Engineer: The target is 7,8-dihydroneopterin aldolase from Armatimonadota, and the binder is a 63-residue minibinder.

Target sequence: MAIVFVKGLRAFGRHGVTEQERVAGCDLVVDLELLTPDESASTDEIEHTADYGVAARIAQEVIEGTSAATVEWLAGEIGRRVLSQMPQVQQATVSVAKPTPPLPYDLDCVGATVRTAR

Starting binder: QSEPARKFLRSAAQLYAVLQANAEGSPAAATPEELELWIQQYLRTLRAYLRDLRRRRRSGRHR

Backbone model:
Amino acid sequence: MAIVFVKGLRAFGRHGVTEQERVAGCDLVVDLELLTPDESASTDEIEHTADYGVAARIAQEVIEGTSAATVEWLAGEIGRRVLSQMPQVQQATVSVAKPTPPLPYDLDCVGATVRTAR
Amino acid sequence: QSEPARKFLRSAAQLYAVLQANAEGSPAAATPEELELWIQQYLRTLRAYLRDLRRRRRSGRHR
Repeated sequence: MAIVFVKGLRAFGRHGVTEQERVAGCDLVVDLELLTPDESASTDEIEHTADYGVAARIAQEVIEGTSAATVEWLAGEIGRRVLSQMPQVQQATVSVAKPTPPLPYDLDCVGATVRTAR
Repeated sequence: QSEPARKFLRSAAQLYAVLQANAEGSPAAATPEELELWIQQYLRTLRAYLRDLRRRRRSGRHR
């Protein structure tokens, strides 16, 4: 098995529990890890690997095209769409982070990681 | 742009949108307590951005 990844994908969306948070909008940072068959690591053939460009497009479409209450849901939905559209992927681990949350703490980000498997 | 600059610009845009909703009397208007959270975040990111600017000027090298 090999892991194909995307790190640091930024996209803007209108997500949050409150309407004010949705009006404010947020940048989100997405990391993806896609578990793929051993053939992708043992052969240099495109049809045997996961296309990280397709996975990045799916993630961007979910963030820009939905309005979710939680980052957990966003991470899960990205994972579900990756598995639906990319049959070579056996498991998607998706992290969605908020770098500028409306919280009274001095922190780098908050977020969720969701693993979705066949 | 640097990470401090990106966070500052985003938090500034967020605060502006919240203030605009309040001025318009939107159903999404923030309470004073909620507005304080957005203001606190803006100030933290502004301070981080200013520290980054000072660090870059002291180095004397272009990056």

What does the site look like?

Analyst: It spans target Arg10, Phe12 and Asp27 on strands, a short helix from Glu19 to Ala24, and a proline-rich loop from Pro99 to Asp108. The binder meets it with two helices. Every structure and outcome here is computed rather than measured.

Engineer: Taking the starting design as the baseline, does the E3D, Q14E variant bind less well?

Analyst: Yes, it is predicted to bind far less well, with no reliable placement on the target. In the baseline, the binder's first-helix Glu3 forms a salt bridge with target Arg10, while Gln14 hydrogen-bonds to target Thr100 and the Gly25 backbone. Aspartate shortens the reach and glutamate lacks the amide donor, so either could matter.

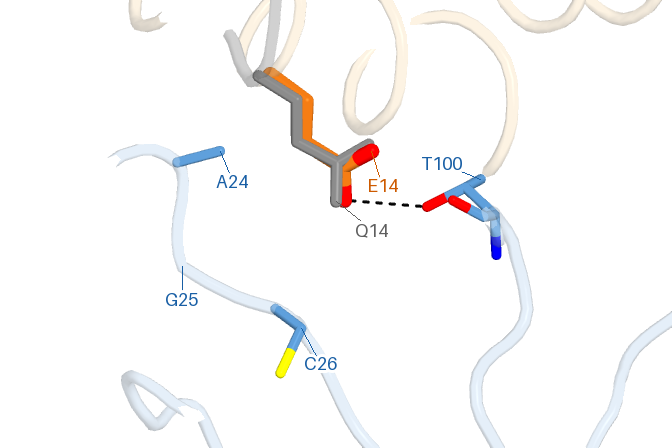
Binder edit Q14E near target Ala24, Gly25 and Thr100, with the old side chain gray, the new one orange and target residues blue. Here and below, any dashes link polar atoms that lie close in one sampled model; only those that persist from model to model count as bonds in the text.

Engineer: Is E3Q, R10K, E34P a stronger binder or a weaker one?

Analyst: Much weaker in the prediction, with no settled pose. Binder Arg10 normally lies against target Phe12 and pairs with Asp27. Lysine lacks its flat guanidinium, Gln3 lacks a charge, and proline may distort the second helix where Glu34 bonds to target Gln20.

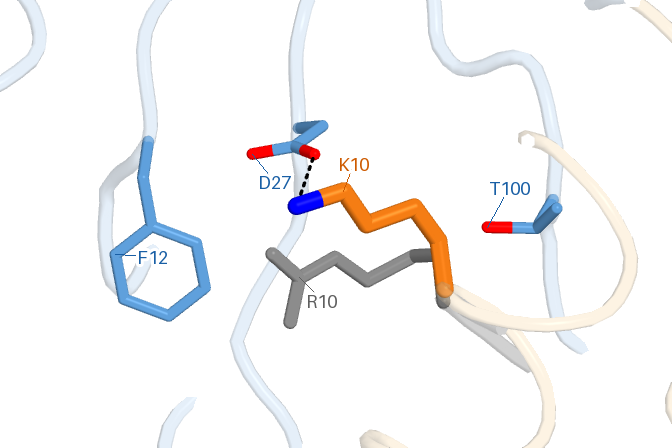
Binder edit R10K near target Phe12, Asp27 and Thr100.

Engineer: What happens to binding with A17Y, V18I, N22Q and L37M?

Analyst: It likely drops sharply. Binder Tyr17 reaches target Val23, Ile18 meets Gln20 and Ala24, and Gln22 stays clear. Met37 keeps target Pro102 but trades Pro104 for Leu103. These contacts don't explain so large a loss.

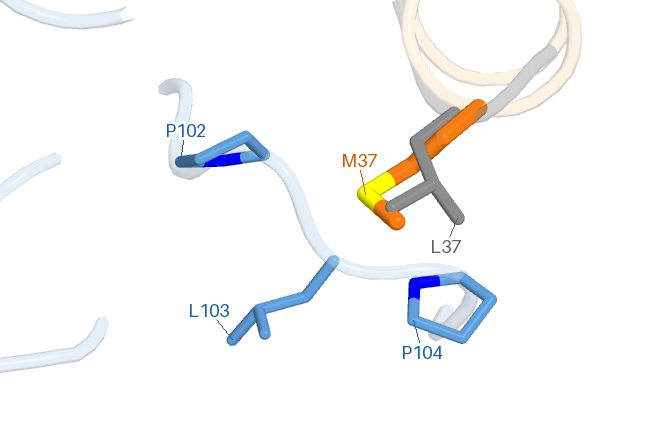
Binder edit L37M near target Pro102, Leu103 and Pro104.

Engineer: What do A13E and A17I do to affinity?

Analyst: They leave predicted affinity about the same, so the baseline stays. Binder Ile17 rests on target Val23 and Ala24, which alanine only grazed, but binder Trp38 loses Ala24, perhaps offsetting that. Position 13 makes no lasting contact either way.

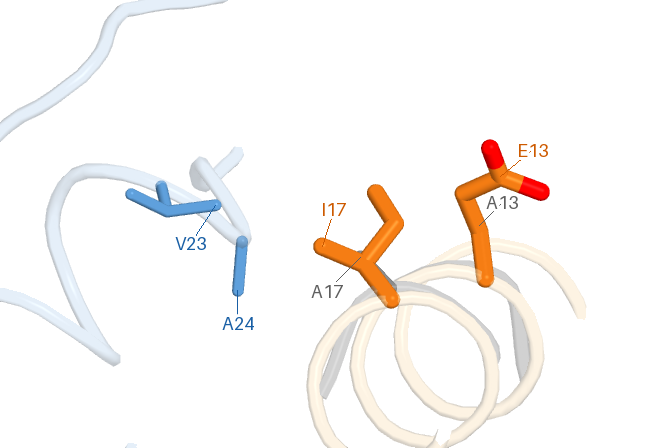
Binder edits A17I and A13E, with target Val23 and Ala24.

Engineer: Are S11A and Q41R expected to increase affinity?

Analyst: No, a large decrease is expected, and the model cannot place this variant confidently. In the baseline, binder Ser11 brushes target Thr100 and Gln41 hydrogen-bonds to its backbone. Both neighbors of that threonine change together, so neither can be singled out.

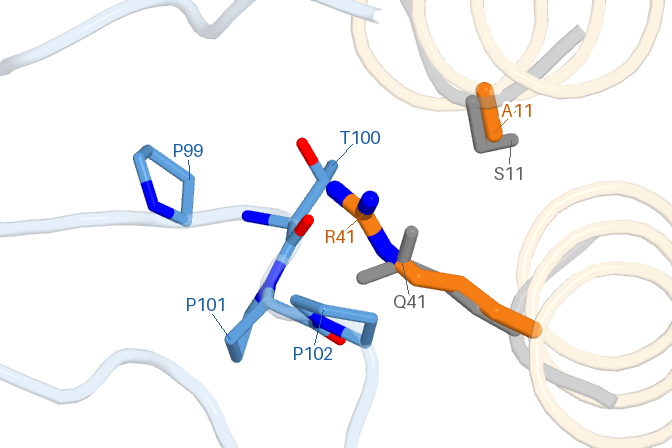
Binder edits Q41R and S11A, laid onto the earlier design's pose near target Pro99 to Pro102.

Engineer: Is R10T, A21N, R44P a better binder than the baseline?

Analyst: No, it is predicted to be far poorer, with an uncertain pose. Threonine is probably too short to replace binder Arg10 at target Asp27. Proline cannot supply Arg44's bonds to the backbone of target Leu103 and Tyr105, and may kink the helix. Binder Ala21 only skimmed target Val23.

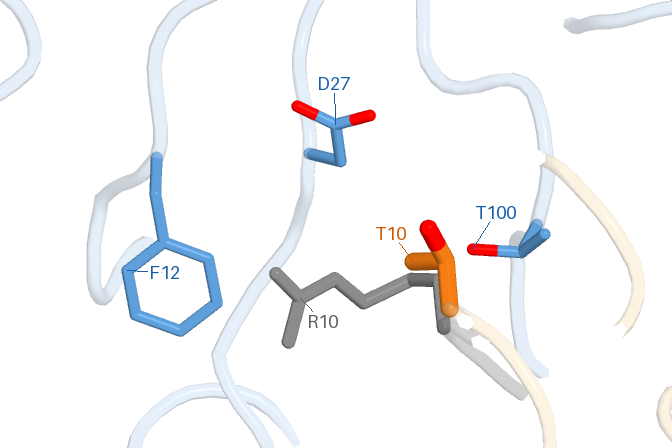
Binder edit R10T near target Phe12, Asp27 and Thr100.

Engineer: Does the R44I, R57A variant bind less well?

Analyst: No, it is predicted to bind better and becomes the baseline. Binder Ile44 gives up arginine's backbone bonds and nestles against target Pro104, Tyr105 and Asp106. Binder Gln40 also gains target Pro104, and Lys7 bonds to the Leu107 backbone. Nonpolar packing may suit this stretch, though R57A, away from the interface, could contribute.

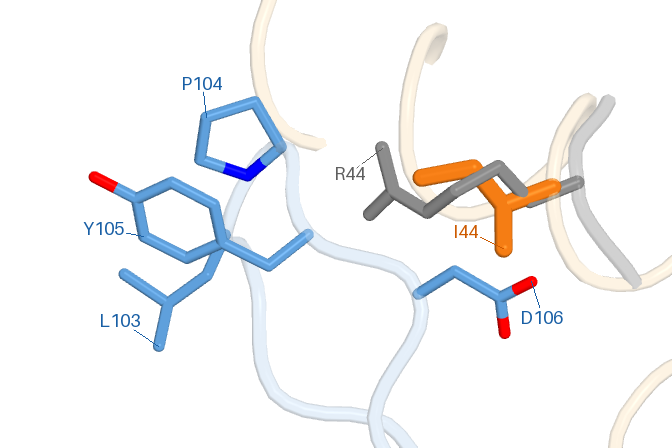
Binder edit R44I near target Leu103 to Asp106.

Engineer: Which describes E3D, K7E, S11Y, Q40S: stronger or weaker?

Analyst: Far weaker by prediction, without a dependable pose. Binder Lys7 donates hydrogen bonds to the backbone of target Pro99, Leu107 and Asp108, which glutamate cannot do. Tyr11 may also crowd target Thr100, while Asp3 and Ser40 shorten side chains that made contact.

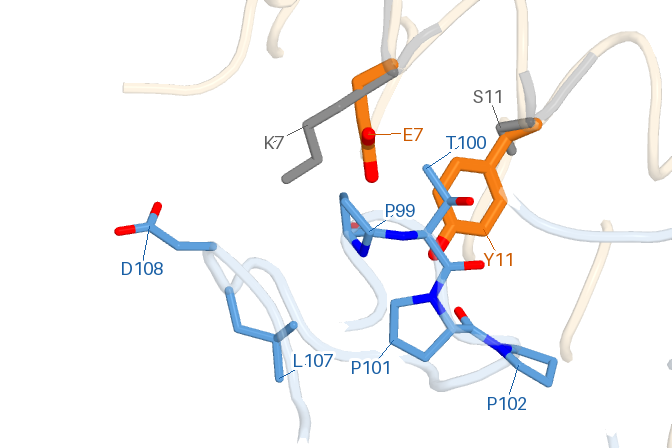
Binder edits K7E and S11Y, laid onto the earlier design's pose near target Pro99 to Pro102, Leu107 and Asp108.

Engineer: Where does binding go with R6Q, E34Q, L37Q and I44E?

Analyst: Likely far down, and no convincing complex emerges. Binder Leu37 and Ile44, both against target Pro104, turn polar, and Glu44 would face the like charge of target Asp106. That may outweigh any relief from moving binder Arg6's charge away from target Arg10.

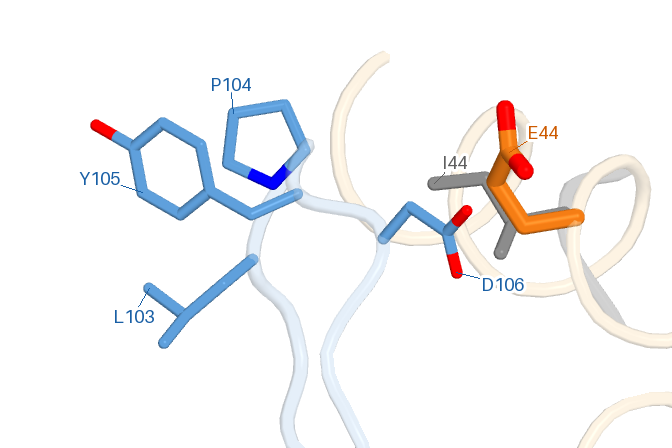
Binder edit I44E near target Leu103 to Asp106.

Engineer: How do E3Q, R10F and Q41N affect affinity?

Analyst: They greatly reduce predicted affinity. Binder Phe10 still touches target Phe12 and Asp27 but cannot form a salt bridge. Gln3 loses the bridge to target Arg10, and the shorter Asn41 only grazes target Thr100 and Pro101. Packing alone seems a poor substitute for those interactions.

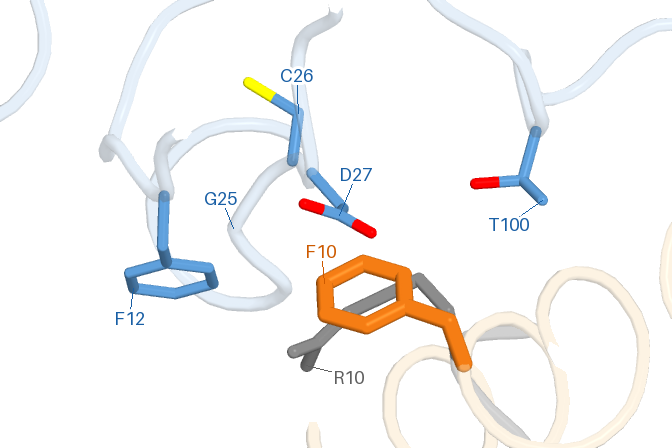
Binder edit R10F near target Phe12, Asp27 and Thr100.

Engineer: Should we expect higher affinity from K7N, A28N, Q41I and T45D?

Analyst: No, a steep fall is expected, with the pose unresolved. Asparagine probably cannot span binder Lys7's distance to the target backbone, and Asp45 adds negative charge near an acidic loop. Also altered are binder Ala28, against target Glu19 and Val23, and Gln41, against Thr100 and Pro101.

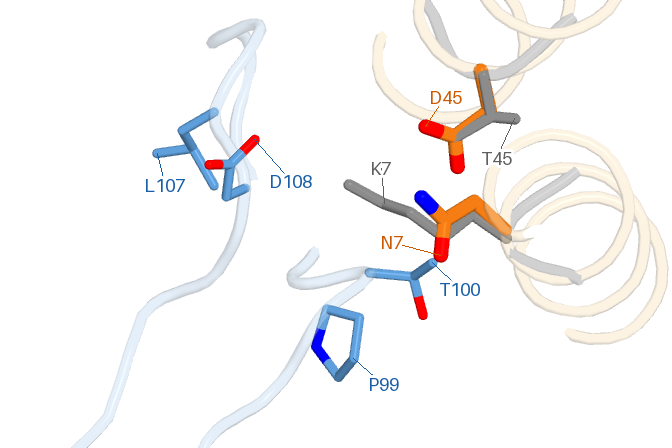
Binder edits K7N and T45D, laid onto the earlier design's pose near target Pro99, Thr100, Leu107 and Asp108.

Engineer: Does Q14L, L37Y, I44V make a better binder?

Analyst: No, a much poorer one is predicted, and its placement is unreliable. Leucine cannot make binder Gln14's hydrogen bonds to target Gly25 and Thr100. Around target Pro104, the bulkier Tyr37 and smaller Val44 could also spoil the fit.

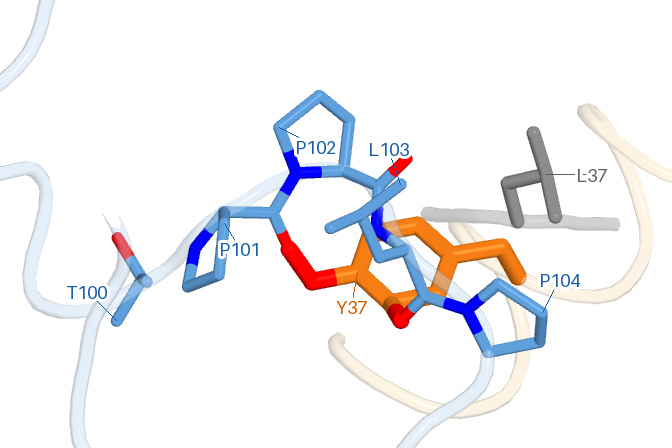
Binder edit L37Y near target Thr100 to Pro104.

Engineer: Does the Q41N, I44R, A57R, R63Q variant bind less well?

Analyst: Yes, far less well in the model. This undoes both carried edits. Binder Arg44 regains a bond to the target Tyr105 backbone, but Asn41 has little contact with target Thr100 and Pro101, and Lys7 loses its bonds to Pro99 and Leu107. Binder positions 57 and 63 stay off the target.

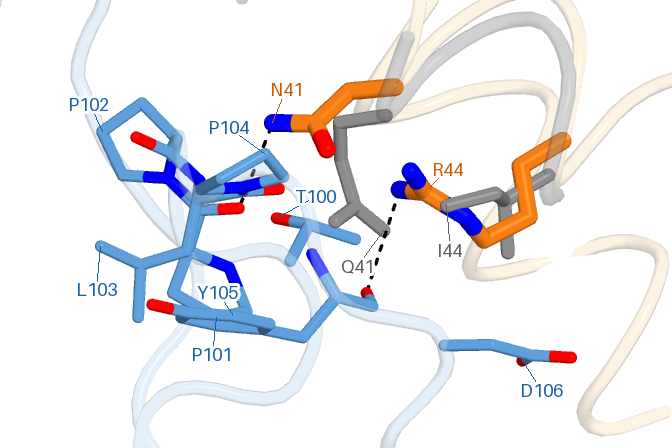
Binder edits I44R and Q41N near target Thr100 to Asp106.

Engineer: Is A17S, A28H, A30R stronger or weaker?

Analyst: Weaker, according to the prediction. Binder Ser17 shifts from target Ala24 to Val23. In the binder's connecting loop, His28 keeps target Glu19 but loses Val23, and Arg30 hardly reaches Gln20. Despite new contacts nearby, binder Glu34 loses its hydrogen bond to target Gln20, which may be the cost.

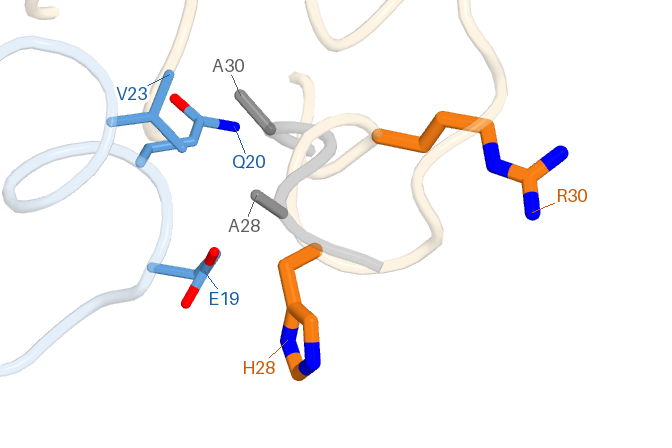
Binder edits A28H and A30R near target Glu19, Gln20 and Val23.

Engineer: What becomes of binding with E3L, L37E, Q41M and T45E?

Analyst: It likely falls a long way, leaving no trustworthy pose. Binder Leu3 cannot pair with target Arg10, and Met41 replaces the amide beside Thr100. Glu37 and Glu45 bring acids toward a target loop already carrying Asp106 and Asp108, so repulsion is plausible.

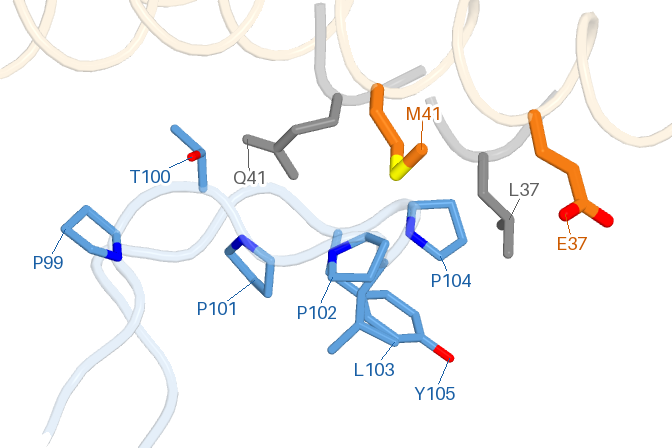
Binder edits Q41M and L37E near target Pro99 to Tyr105.

Engineer: What do R6V, A30S and E34S do to affinity?

Analyst: They lower predicted affinity. Binder Val6 removes a like charge beside target Arg10, yet Glu3's salt bridge to that residue disappears too. Ser34 keeps the hydrogen bond to target Gln20 but loses the packing, and Ser30 remains marginal. Arg6 may help position its neighbors, though nothing isolates it.

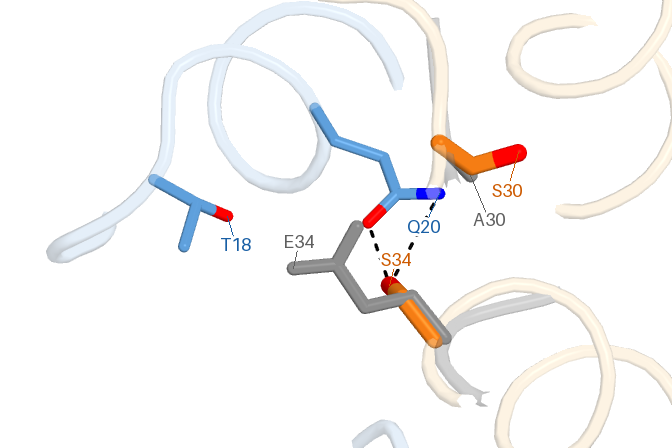
Binder edits E34S and A30S near target Thr18 and Gln20.

Engineer: Is an increase in affinity expected from E3D, E34K and I44R?

Analyst: No, a large decrease is expected. Binder Asp3 falls short of bridging to target Arg10, and Lys34 abandons target Gln20, although the binder's loop backbone picks it up. Arg44 recovers its backbone bonds, while binder Gln40 and Gln41 lose target Pro104 and Pro101, suggesting a looser fit along the prolines.

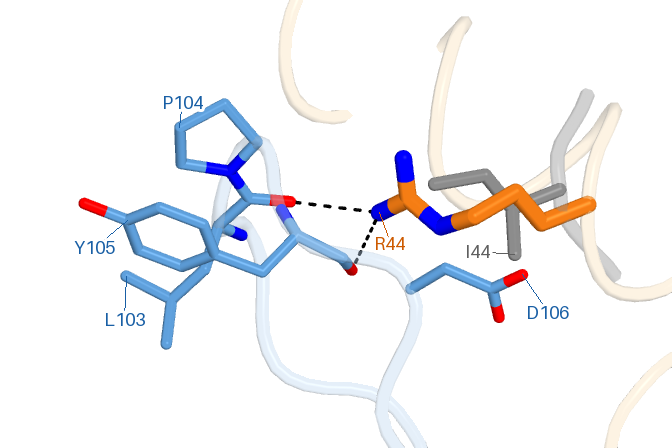
Binder edit I44R near target Leu103 to Asp106.

Engineer: Is A17I, A21L, T31S a better binder than the baseline?

Analyst: Yes, it is predicted to be better, and all three edits carry forward. Binder Ile17 covers target Val23 and Ala24, and Leu21 reaches Gln20 and Val23, where alanine had no lasting contact. Ser31 stays clear. Since A17I with A13E changed little, Leu21 may be completing a nonpolar patch, but that is an inference.

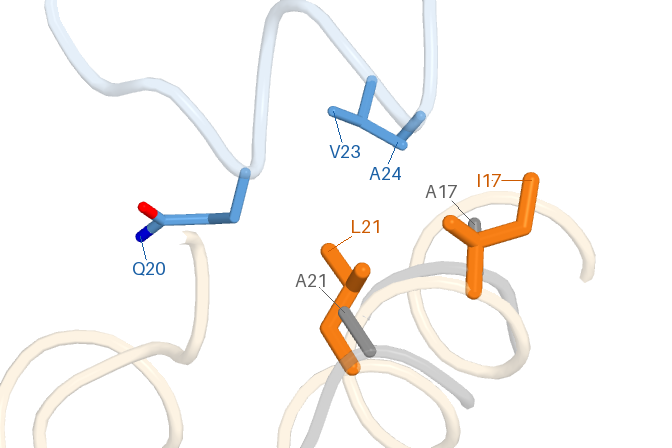
Binder edits A17I and A21L near target Gln20, Val23 and Ala24.

Engineer: Does the L37G, I39R, Q41R, A48R variant bind less well?

Analyst: No, it is predicted to bind better and becomes the baseline. Binder Arg41 keeps glutamine's contact with target Thr100 and Pro101 and adds hydrogen bonds to the backbone of Pro101, Leu103, Tyr105 and Leu107. Arg48 forms salt bridges with target Asp106 and Asp108, which alanine never reached. Gly37 gives up leucine's packing on the prolines, and Arg39 stays off the target. Q41R fared badly alongside S11A, so its value apparently depends on context, perhaps on keeping Ser11 or on room left by Gly37.

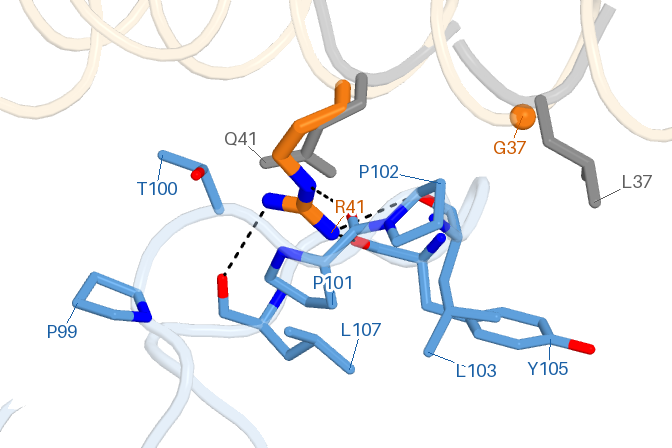
Binder edits Q41R and L37G near target Pro99 to Leu103, Tyr105 and Leu107.

Engineer: Which design is best overall?

Analyst: That last one. It carries A17I, A21L, T31S, L37G, I39R, Q41R, R44I, A48R and R57A, and is predicted to bind far better than the start, with a confidently modelled interface.

Final binder: QSEPARKFLRSAAQLYIVLQLNAEGSPAAASPEELEGWRQRYLITLRRYLRDLRRRARSGRHR

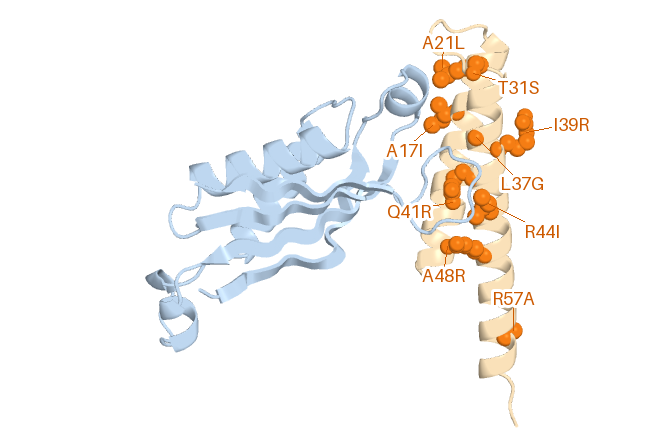
The final complex, with the target pale blue, the binder pale orange and side chains that differ from the start as orange spheres.

Engineer: So what does this target want from a binder?

Analyst: On the binder's first helix, the predictions favor long charged side chains: Glu3 for target Arg10, Lys7 for the loop backbone, and Arg10 for target Phe12 and Asp27. Gln14 supplies an amide for target Gly25 and Thr100, and nonpolar Ile17 and Leu21 cover the target's short helix.

On the second helix, they favor Glu34 at target Gln20, Trp38 against Glu21 and Pro102, and isoleucine at 44. With Ser11 and Gly37 present, Arg41 can bond along the target loop's backbone while Arg48 pairs with its aspartates.

They disfavor acids facing that loop, prolines within the helices, and shortening or neutralizing the first helix's polar anchors. Because the edits came in groups, the evidence supports these combinations more firmly than any single residue.